Client: The target is a DUF4911 domain-containing protein from Caldisphaera, possibly just one domain of it: MQHKKLYRIYFTEFNDENFENIVKILKDKYNSQVNVIKSNVIDEFRAIELYLDSDSYLGEIKNLITSLTSSQYVRVDFIDTTR

The starting design is a 74-residue minibinder: SVLEMVRRFAEKYNLSEEEVADLFRFIAMAAGVDEDELVSEEASEEEVRDAARFIIDAYASILERREREREAAQ

Predicted structure:
Amino acid sequence: MQHKKLYRIYFTEFNDENFENIVKILKDKYNSQVNVIKSNVIDEFRAIELYLDSDSYLGEIKNLITSLTSSQYVRVDFIDTTR
Amino acid sequence: SVLEMVRRFAEKYNLSEEEVADLFRFIAMAAGVDEDELVSEEASEEEVRDAARFIIDAYASILERREREREAAQ
Repeated sequence: MQHKKLYRIYFTEFNDENFENIVKILKDKYNSQVNVIKSNVIDEFRAIELYLDSDSYLGEIKNLITSLTSSQYVRVDFIDTTR
Repeated sequence: SVLEMVRRFAEKYNLSEEEVADLFRFIAMAAGVDEDELVSEEASEEEVRDAARFIIDAYASILERREREREAAQ
């Protein structure tokens, strides 16, 4: 099984339709599993997980999400899944 | 410490225990640590505090927007 980096993307997004569009764009662009992690109490705080094959996507994803959301609160990290 | 950061935030916005638990969950995720590590007074590494600061600031922006929208609707 190929070693993957689990990317976690956090951002604020107040419009549900725009959030769903962002999820679709990520699925289409990266052709990868995209999991939504929902807040139990604050829906506008969005968290998405996706698996990619390298550590070189942080800047690209952060720029993409920043361009797609109306908020300045964007964070992107990854976890090495081989650990 | 992250515990003090969350405590002060929860007092400022009168967060419920459920909201505090949600906050801790996302901080732990963003910091790459277990939630148990966050409640320790010794959990004060810069990386963990940076994650906490982001999550807290994002939550605050949402809560303040909700308040502004509620006031505008009156």

Where do they meet?

Consultant: On the target's strands, around Tyr10, Ile37, Phe45, Tyr73 and Arg75, and on loops carrying Phe14, Ser39, Val41, Ile42 and Glu44. The binder presents helices 2 and 4. All structures and binding effects here are computed, not measured. Each design is made from, and compared with, the best so far, the incumbent.

Client: What does E18Y/D22Q/S61E do?

Consultant: The modelled interaction gets weaker. On binder helix 2, Gln22 loses the aspartate's hydrogen bond to target Ser39, and Arg25 loses its bond to the target's Lys38 backbone. That may outweigh the added packing of Tyr18 on target Val41 and Glu61 on target Phe14.

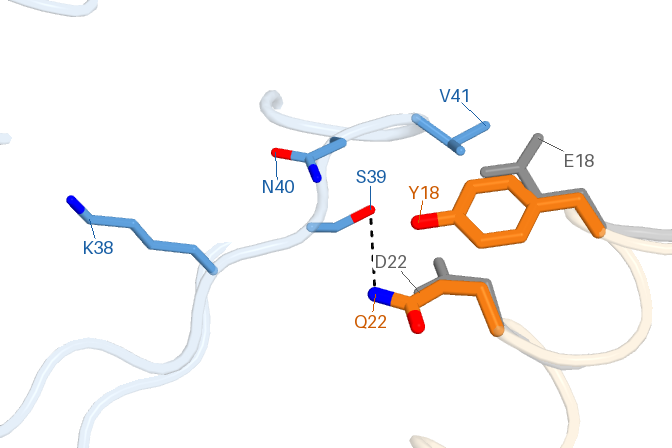
D22Q and E18Y near target Ser39 and Val41, with old side chains gray, new ones orange and target residues blue. Dashes in these pictures mark polar contacts in a single prediction; the discussion ignores those that don't recur across predictions.

Client: And M29S/F54Y/R65E?

Consultant: Again the modelled interaction weakens. Tyr54, on helix 4, adds hydrogen bonds to the target backbone at Tyr10 and Tyr73, but Ser29 trades methionine's packing on target Arg8 and Ile37 for polar contacts. Glu65 still meets target Phe14. Extra hydrogen bonds may not repay lost nonpolar contact.

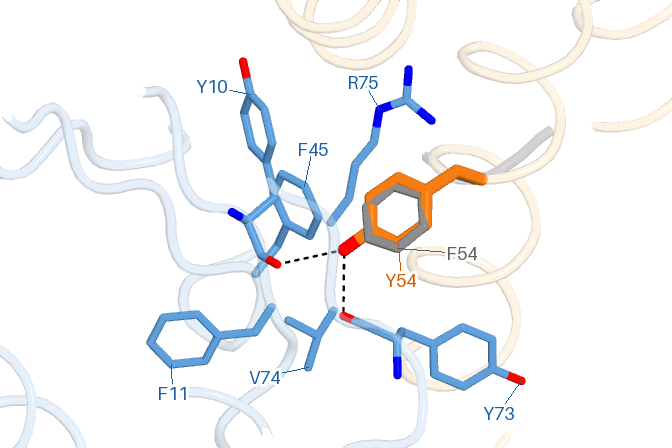
F54Y beside target Tyr10, Phe45, Tyr73 and Arg75.

Client: What about R25M/A51N/L63A?

Consultant: The modelled interaction is far weaker, with no reliable pose. Methionine cannot make Arg25's side-chain hydrogen bond to target Lys38, while Ala51 and Leu63 only grazed the target. The contacts leave so large a drop unexplained.

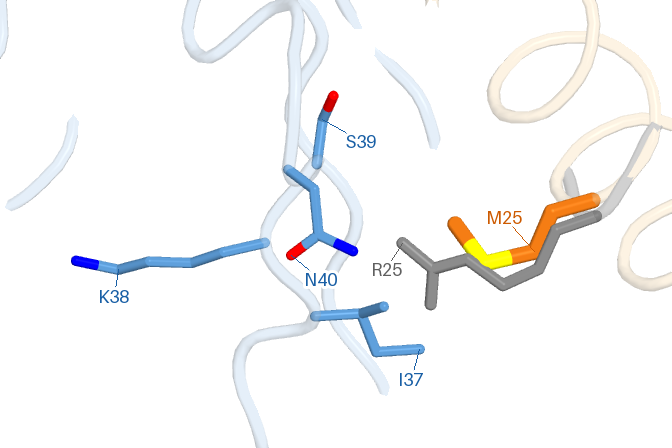
R25M near target Ile37, Lys38 and Ser39.

Client: How does G32Q/Y59F fare?

Consultant: It strengthens the modelled interaction and becomes the incumbent. In a binder loop, Gln32 reaches target Ile79, where glycine had no steady contact. Phe59 keeps tyrosine's packing on target Ile42 and Phe45, nonpolar neighbours that may prefer a ring without a hydroxyl. Either mutation could be responsible.

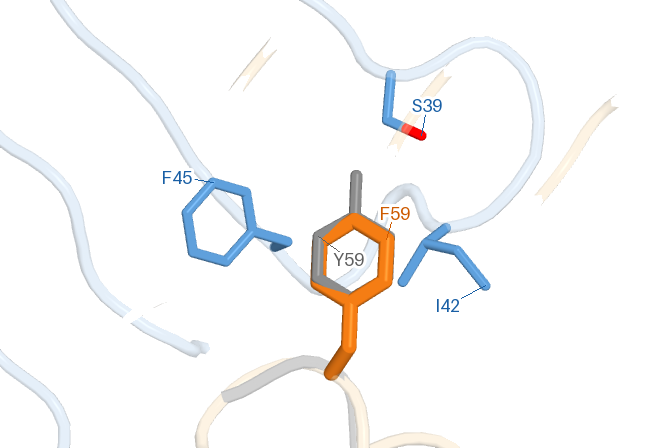
Y59F beside target Ile42 and Phe45.

Client: What happens with A51I/F59G/I62V?

Consultant: The modelled interaction gets much weaker. Gly59 and the shorter Val62 both lose target Phe45, and Ile51 merely brushes target Arg75 and Asp77. Helix 4 probably needs more bulk over that hydrophobic patch.

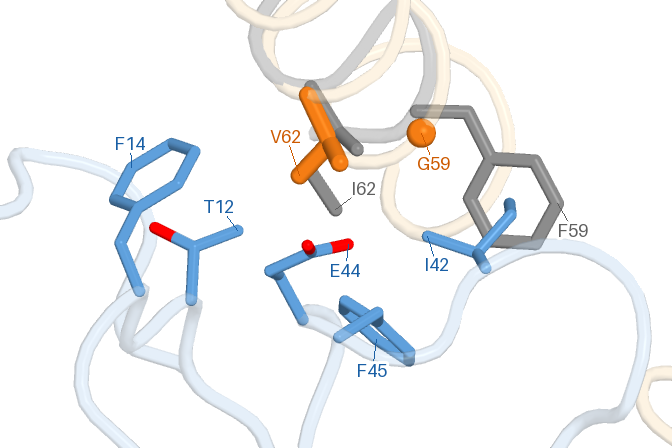
I62V and F59G near target Phe14, Ile42 and Phe45.

Client: And A30G/F54M/I55V?

Consultant: This also greatly weakens the modelled interaction. Met54 gives up the ring's contacts with target Tyr73 and Val74, Val55 scarcely reaches target Phe45, and Gly30 has no methyl to rest on target Tyr10. The combined loss of packing is a plausible cause.

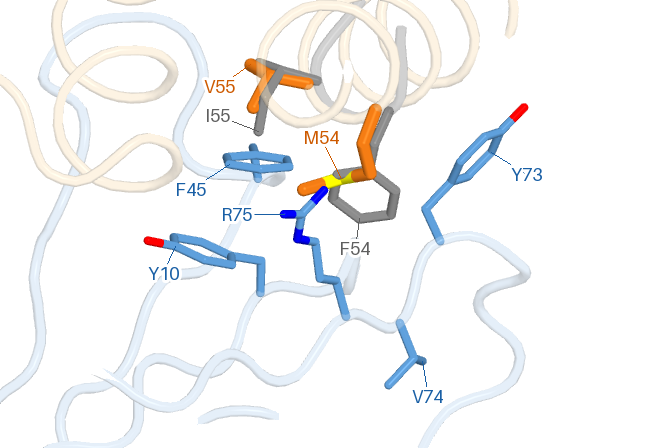
F54M and I55V near target Tyr10, Phe45 and Tyr73.

Client: What comes of D50Y/F54M/I62E?

Consultant: A far weaker modelled interaction, and no trustworthy pose. Besides removing the Phe54 ring, it puts a carboxylate where Ile62 lay against target Phe14, Ile42, Phe45 and the acidic Glu44, probably a poor home for negative charge. Asp50 was peripheral.

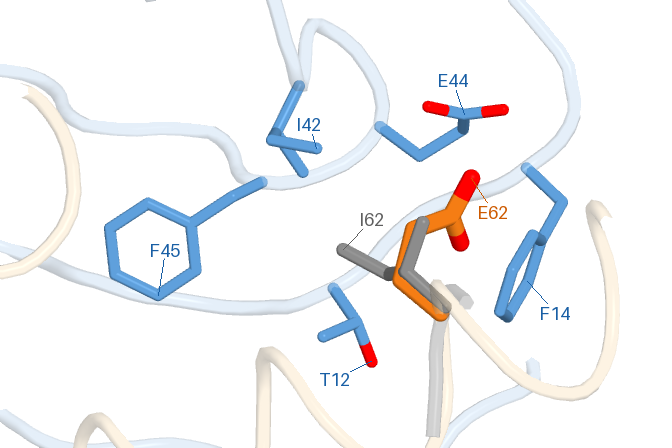
I62E, laid onto the incumbent's pose, near target Phe14, Ile42, Glu44 and Phe45.

Client: What about R8E/M29L?

Consultant: The modelled interaction is about the same, so the incumbent stays. Binder position 8, on helix 1, has no steady contact either way. Leu29 keeps methionine's packing on target Ile37 and meets target Arg8 through a backbone hydrogen bond instead of packing.

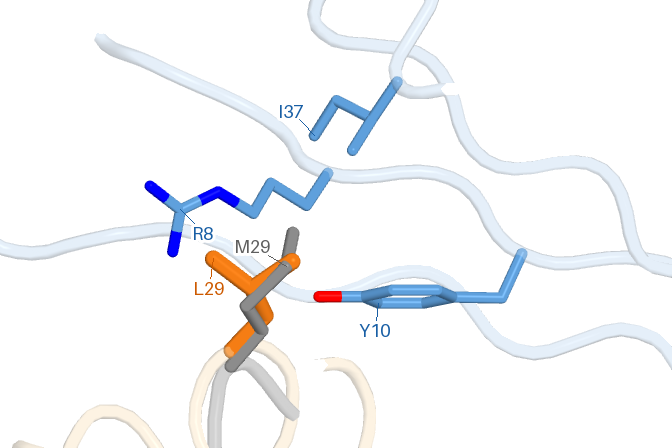
M29L beside target Arg8, Tyr10 and Ile37.

Client: And A30P/F54M/R65N?

Consultant: The modelled interaction weakens sharply. Pro30 meets target Asp77 instead of Tyr10, and proline may distort helix 2. Met54 retains only target Arg75, while Asn65 still touches target Phe14. Binder Gln32 also loses target Ile79.

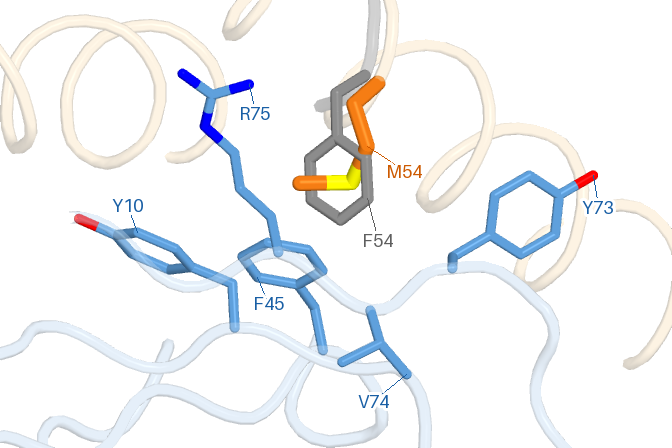
F54M near target Tyr10, Tyr73 and Arg75.

Client: How does E19W/M29E/A51Q compare?

Consultant: It gives a weaker modelled interaction. Trp19 adds target Ile42 and Gln51 settles on target Arg75, but Glu29 only skims target Arg8 and Ile37, where methionine packed. As with serine, a polar side chain seems a poor substitute there.

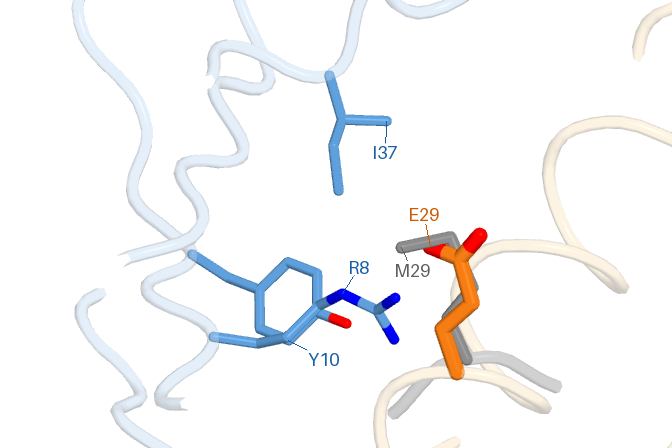
M29E near target Arg8, Tyr10 and Ile37.

Client: What does M29L/E42A do?

Consultant: It leaves the modelled interaction essentially unchanged and is not kept. Leu29 again packs on target Ile37, and binder loop position 42 has no steady contact before or after. Leucine appears to stand in well for methionine.

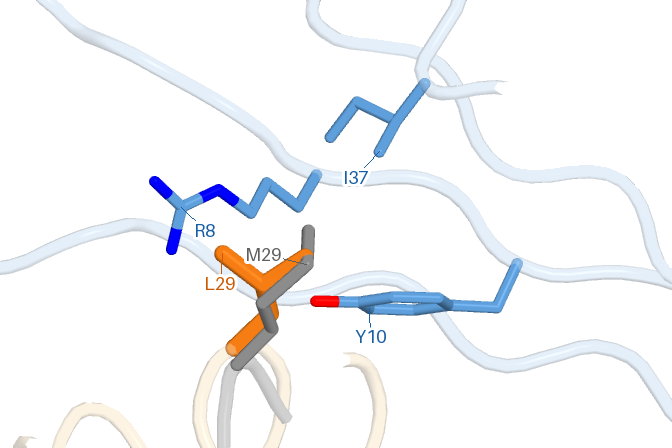
M29L with target Arg8, Tyr10 and Ile37.

Client: And R25Q/F26L/A30F?

Consultant: The modelled interaction becomes much weaker. Gln25 loses the bond to target Lys38. Phe26 spanned target Ile37, Ser39, Phe45 and Ala47, but leucine reaches only Phe45. Phe30 adds target Arg75, though its bulk may hold helix 2 away from the strands.

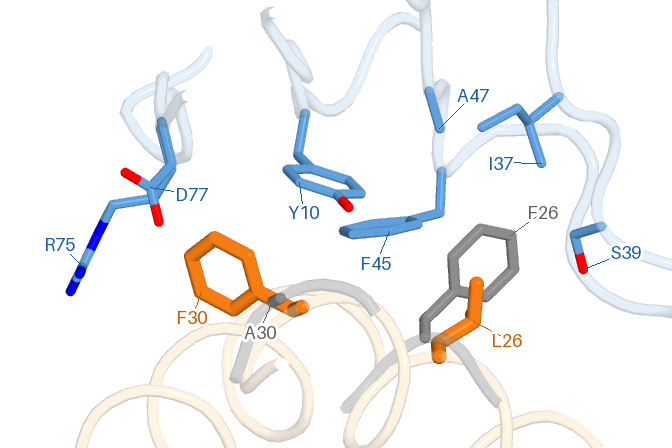
F26L and A30F near target Tyr10, Ile37, Phe45 and Arg75.

Client: What about E19A/D22A/I55V?

Consultant: The modelled interaction gets stronger, making this the incumbent. The contacts hardly explain it: both alanines only graze the target's Ser39 to Val41 loop, and the hydrogen bonds to target Ser39 and Lys38 disappear. Val55 keeps target Phe45, and binder Leu63 gains target Ile42. Perhaps alanine steadies helix 2, or shedding acids helps near target Asp43 and Glu44.

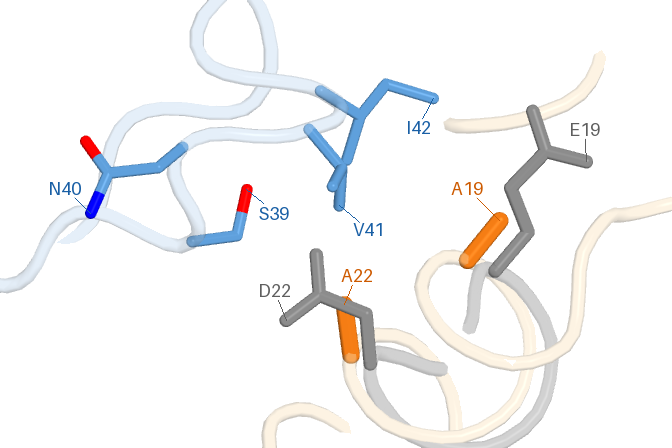
D22A and E19A beside target Ser39 and Val41.

Client: How does E18D/F59N/R65D turn out?

Consultant: It makes the modelled interaction far weaker. Asp18 remains marginal, Asn59 still meets target Ile42 and Phe45, and Asp65 still meets target Phe14. The partners are the same, but a small amide and an acid probably suit these hydrophobic residues badly. Binder Arg66 also loses a hydrogen bond to the target's Val41 backbone.

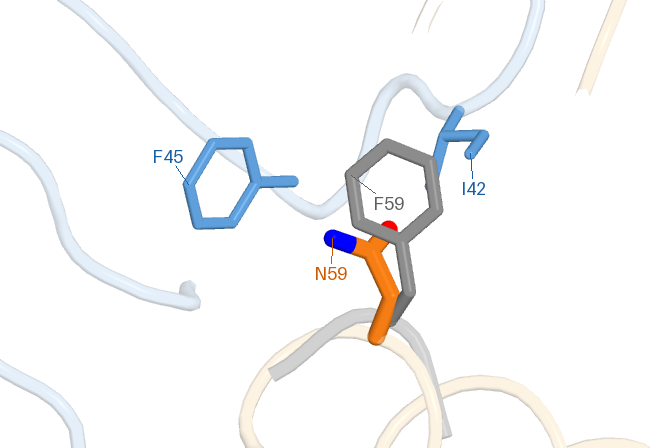
F59N beside target Ile42 and Phe45.

Client: And F26N/R65V?

Consultant: The modelled interaction weakens. Asn26 keeps target Phe45 but loses Ser39 and Ala47, while Val65 stays on target Phe14. As with leucine, the reach of the Phe26 ring seems to be missed.

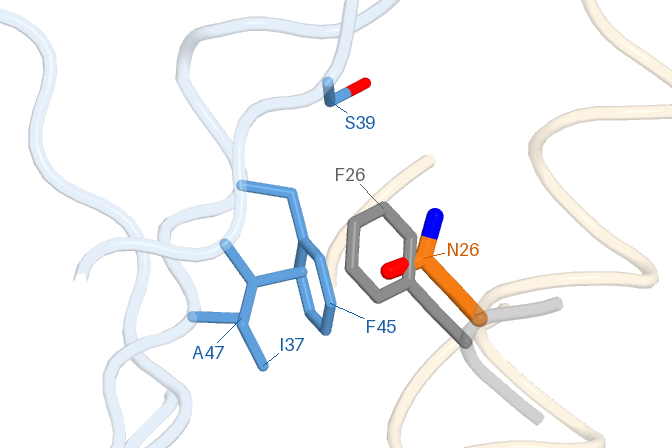
F26N near target Ser39, Phe45 and Ala47.

Client: What happens with M29L/E41G/A51P?

Consultant: The modelled interaction strengthens, and all three mutations enter the incumbent. Pro51, on helix 4, packs on target Arg75, which alanine only brushed. Leu29 holds target Ile37 but loses Arg8, and binder Gly41 sits in a loop without steady contact. M29L made little difference in earlier designs, so Pro51 or Gly41 is the likelier source.

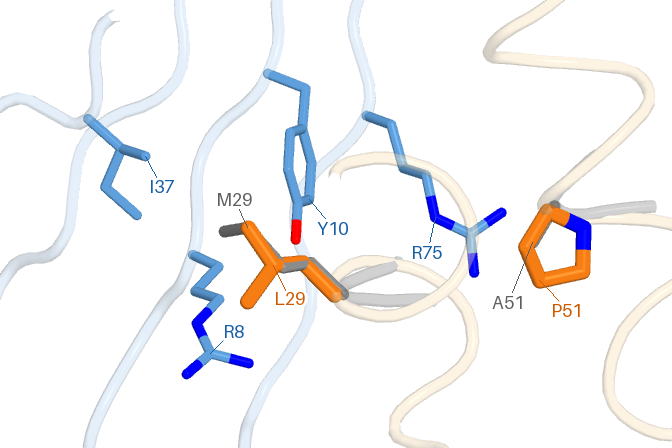
M29L and A51P near target Arg8, Ile37 and Arg75.

Client: What about F54A/R66N?

Consultant: The modelled interaction is much weaker, and no dependable pose emerges. Alanine removes the ring that lay against target Tyr10, Phe45, Tyr73, Val74 and Arg75. Asparagine cannot form Arg66's salt bridge with target Glu44. Either loss could matter.

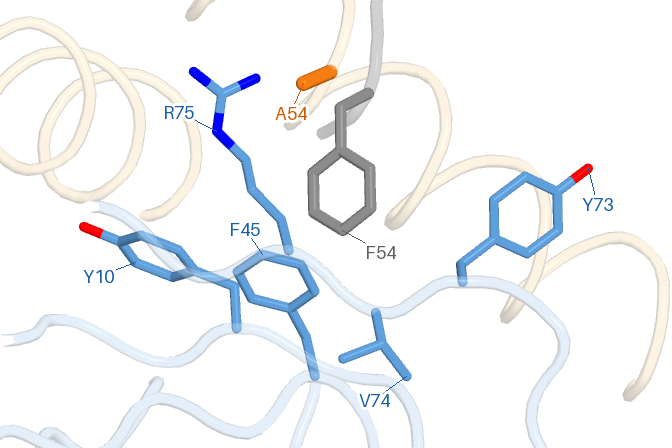
F54A near target Tyr10, Phe45, Tyr73 and Arg75.

Client: And F26I/L29M/I62V?

Consultant: That weakens the modelled interaction greatly. Met29 regains target Arg8 and packs on Tyr10, but Ile26 retains only target Phe45, which Val62 and Val55 both lose. Staying hydrophobic is apparently not enough without the right size and shape.

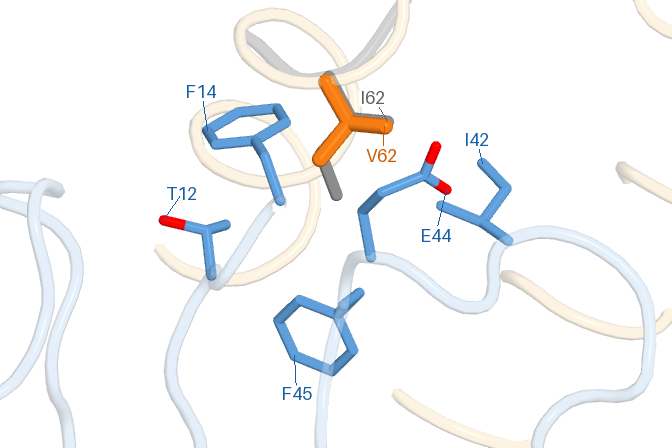
I62V near target Phe14, Ile42 and Phe45.

Client: Which design is best overall?

Consultant: The one carrying E19A/D22A/M29L/G32Q/E41G/A51P/I55V/Y59F, whose modelled interaction is far stronger than the starting design's, with a confidently predicted interface: SVLEMVRRFAEKYNLSEEAVAALFRFIALAAQVDEDELVSGEASEEEVRDPARFVIDAFASILERREREREAAQ

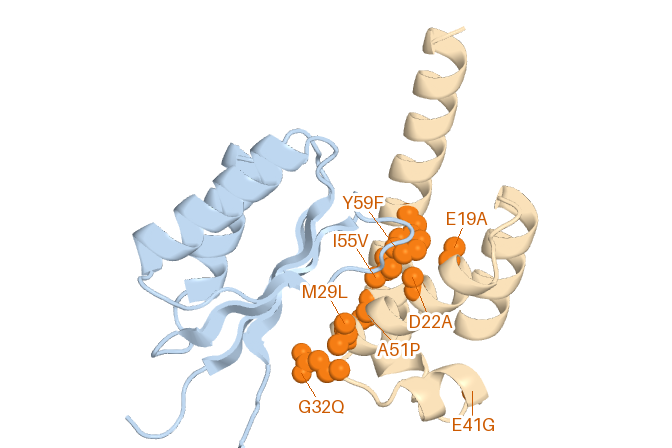
The final complex, with the target pale blue, the binder pale orange and side chains that differ from the start as orange spheres.

Client: So what does this target want from a binder?

Consultant: The predictions favor broad hydrophobic cover around target Phe45 and Tyr10. Binder Phe26 spans target Ile37 to Ala47, Phe54 lies between target Tyr10 and Tyr73, and Phe59 and Ile62 cover target Ile42 and Phe45. Around them, the binder does well with leucine or methionine at 29, alanine at 30, valine or isoleucine at 55, and arginines at 25, 65 and 66, the last pairing with target Glu44. At the edges, Ala19, Ala22, Gln32 and Pro51 are favored, though mutations came in groups and individual credit is uncertain.

The predictions argue against shrinking or adding polarity to side chains at binder positions 26, 54, 59 and 62, against polar residues at 29, and against glycine, proline or a large ring at 30. They tend to favor keeping nonpolar packing over trading it for hydrogen bonds.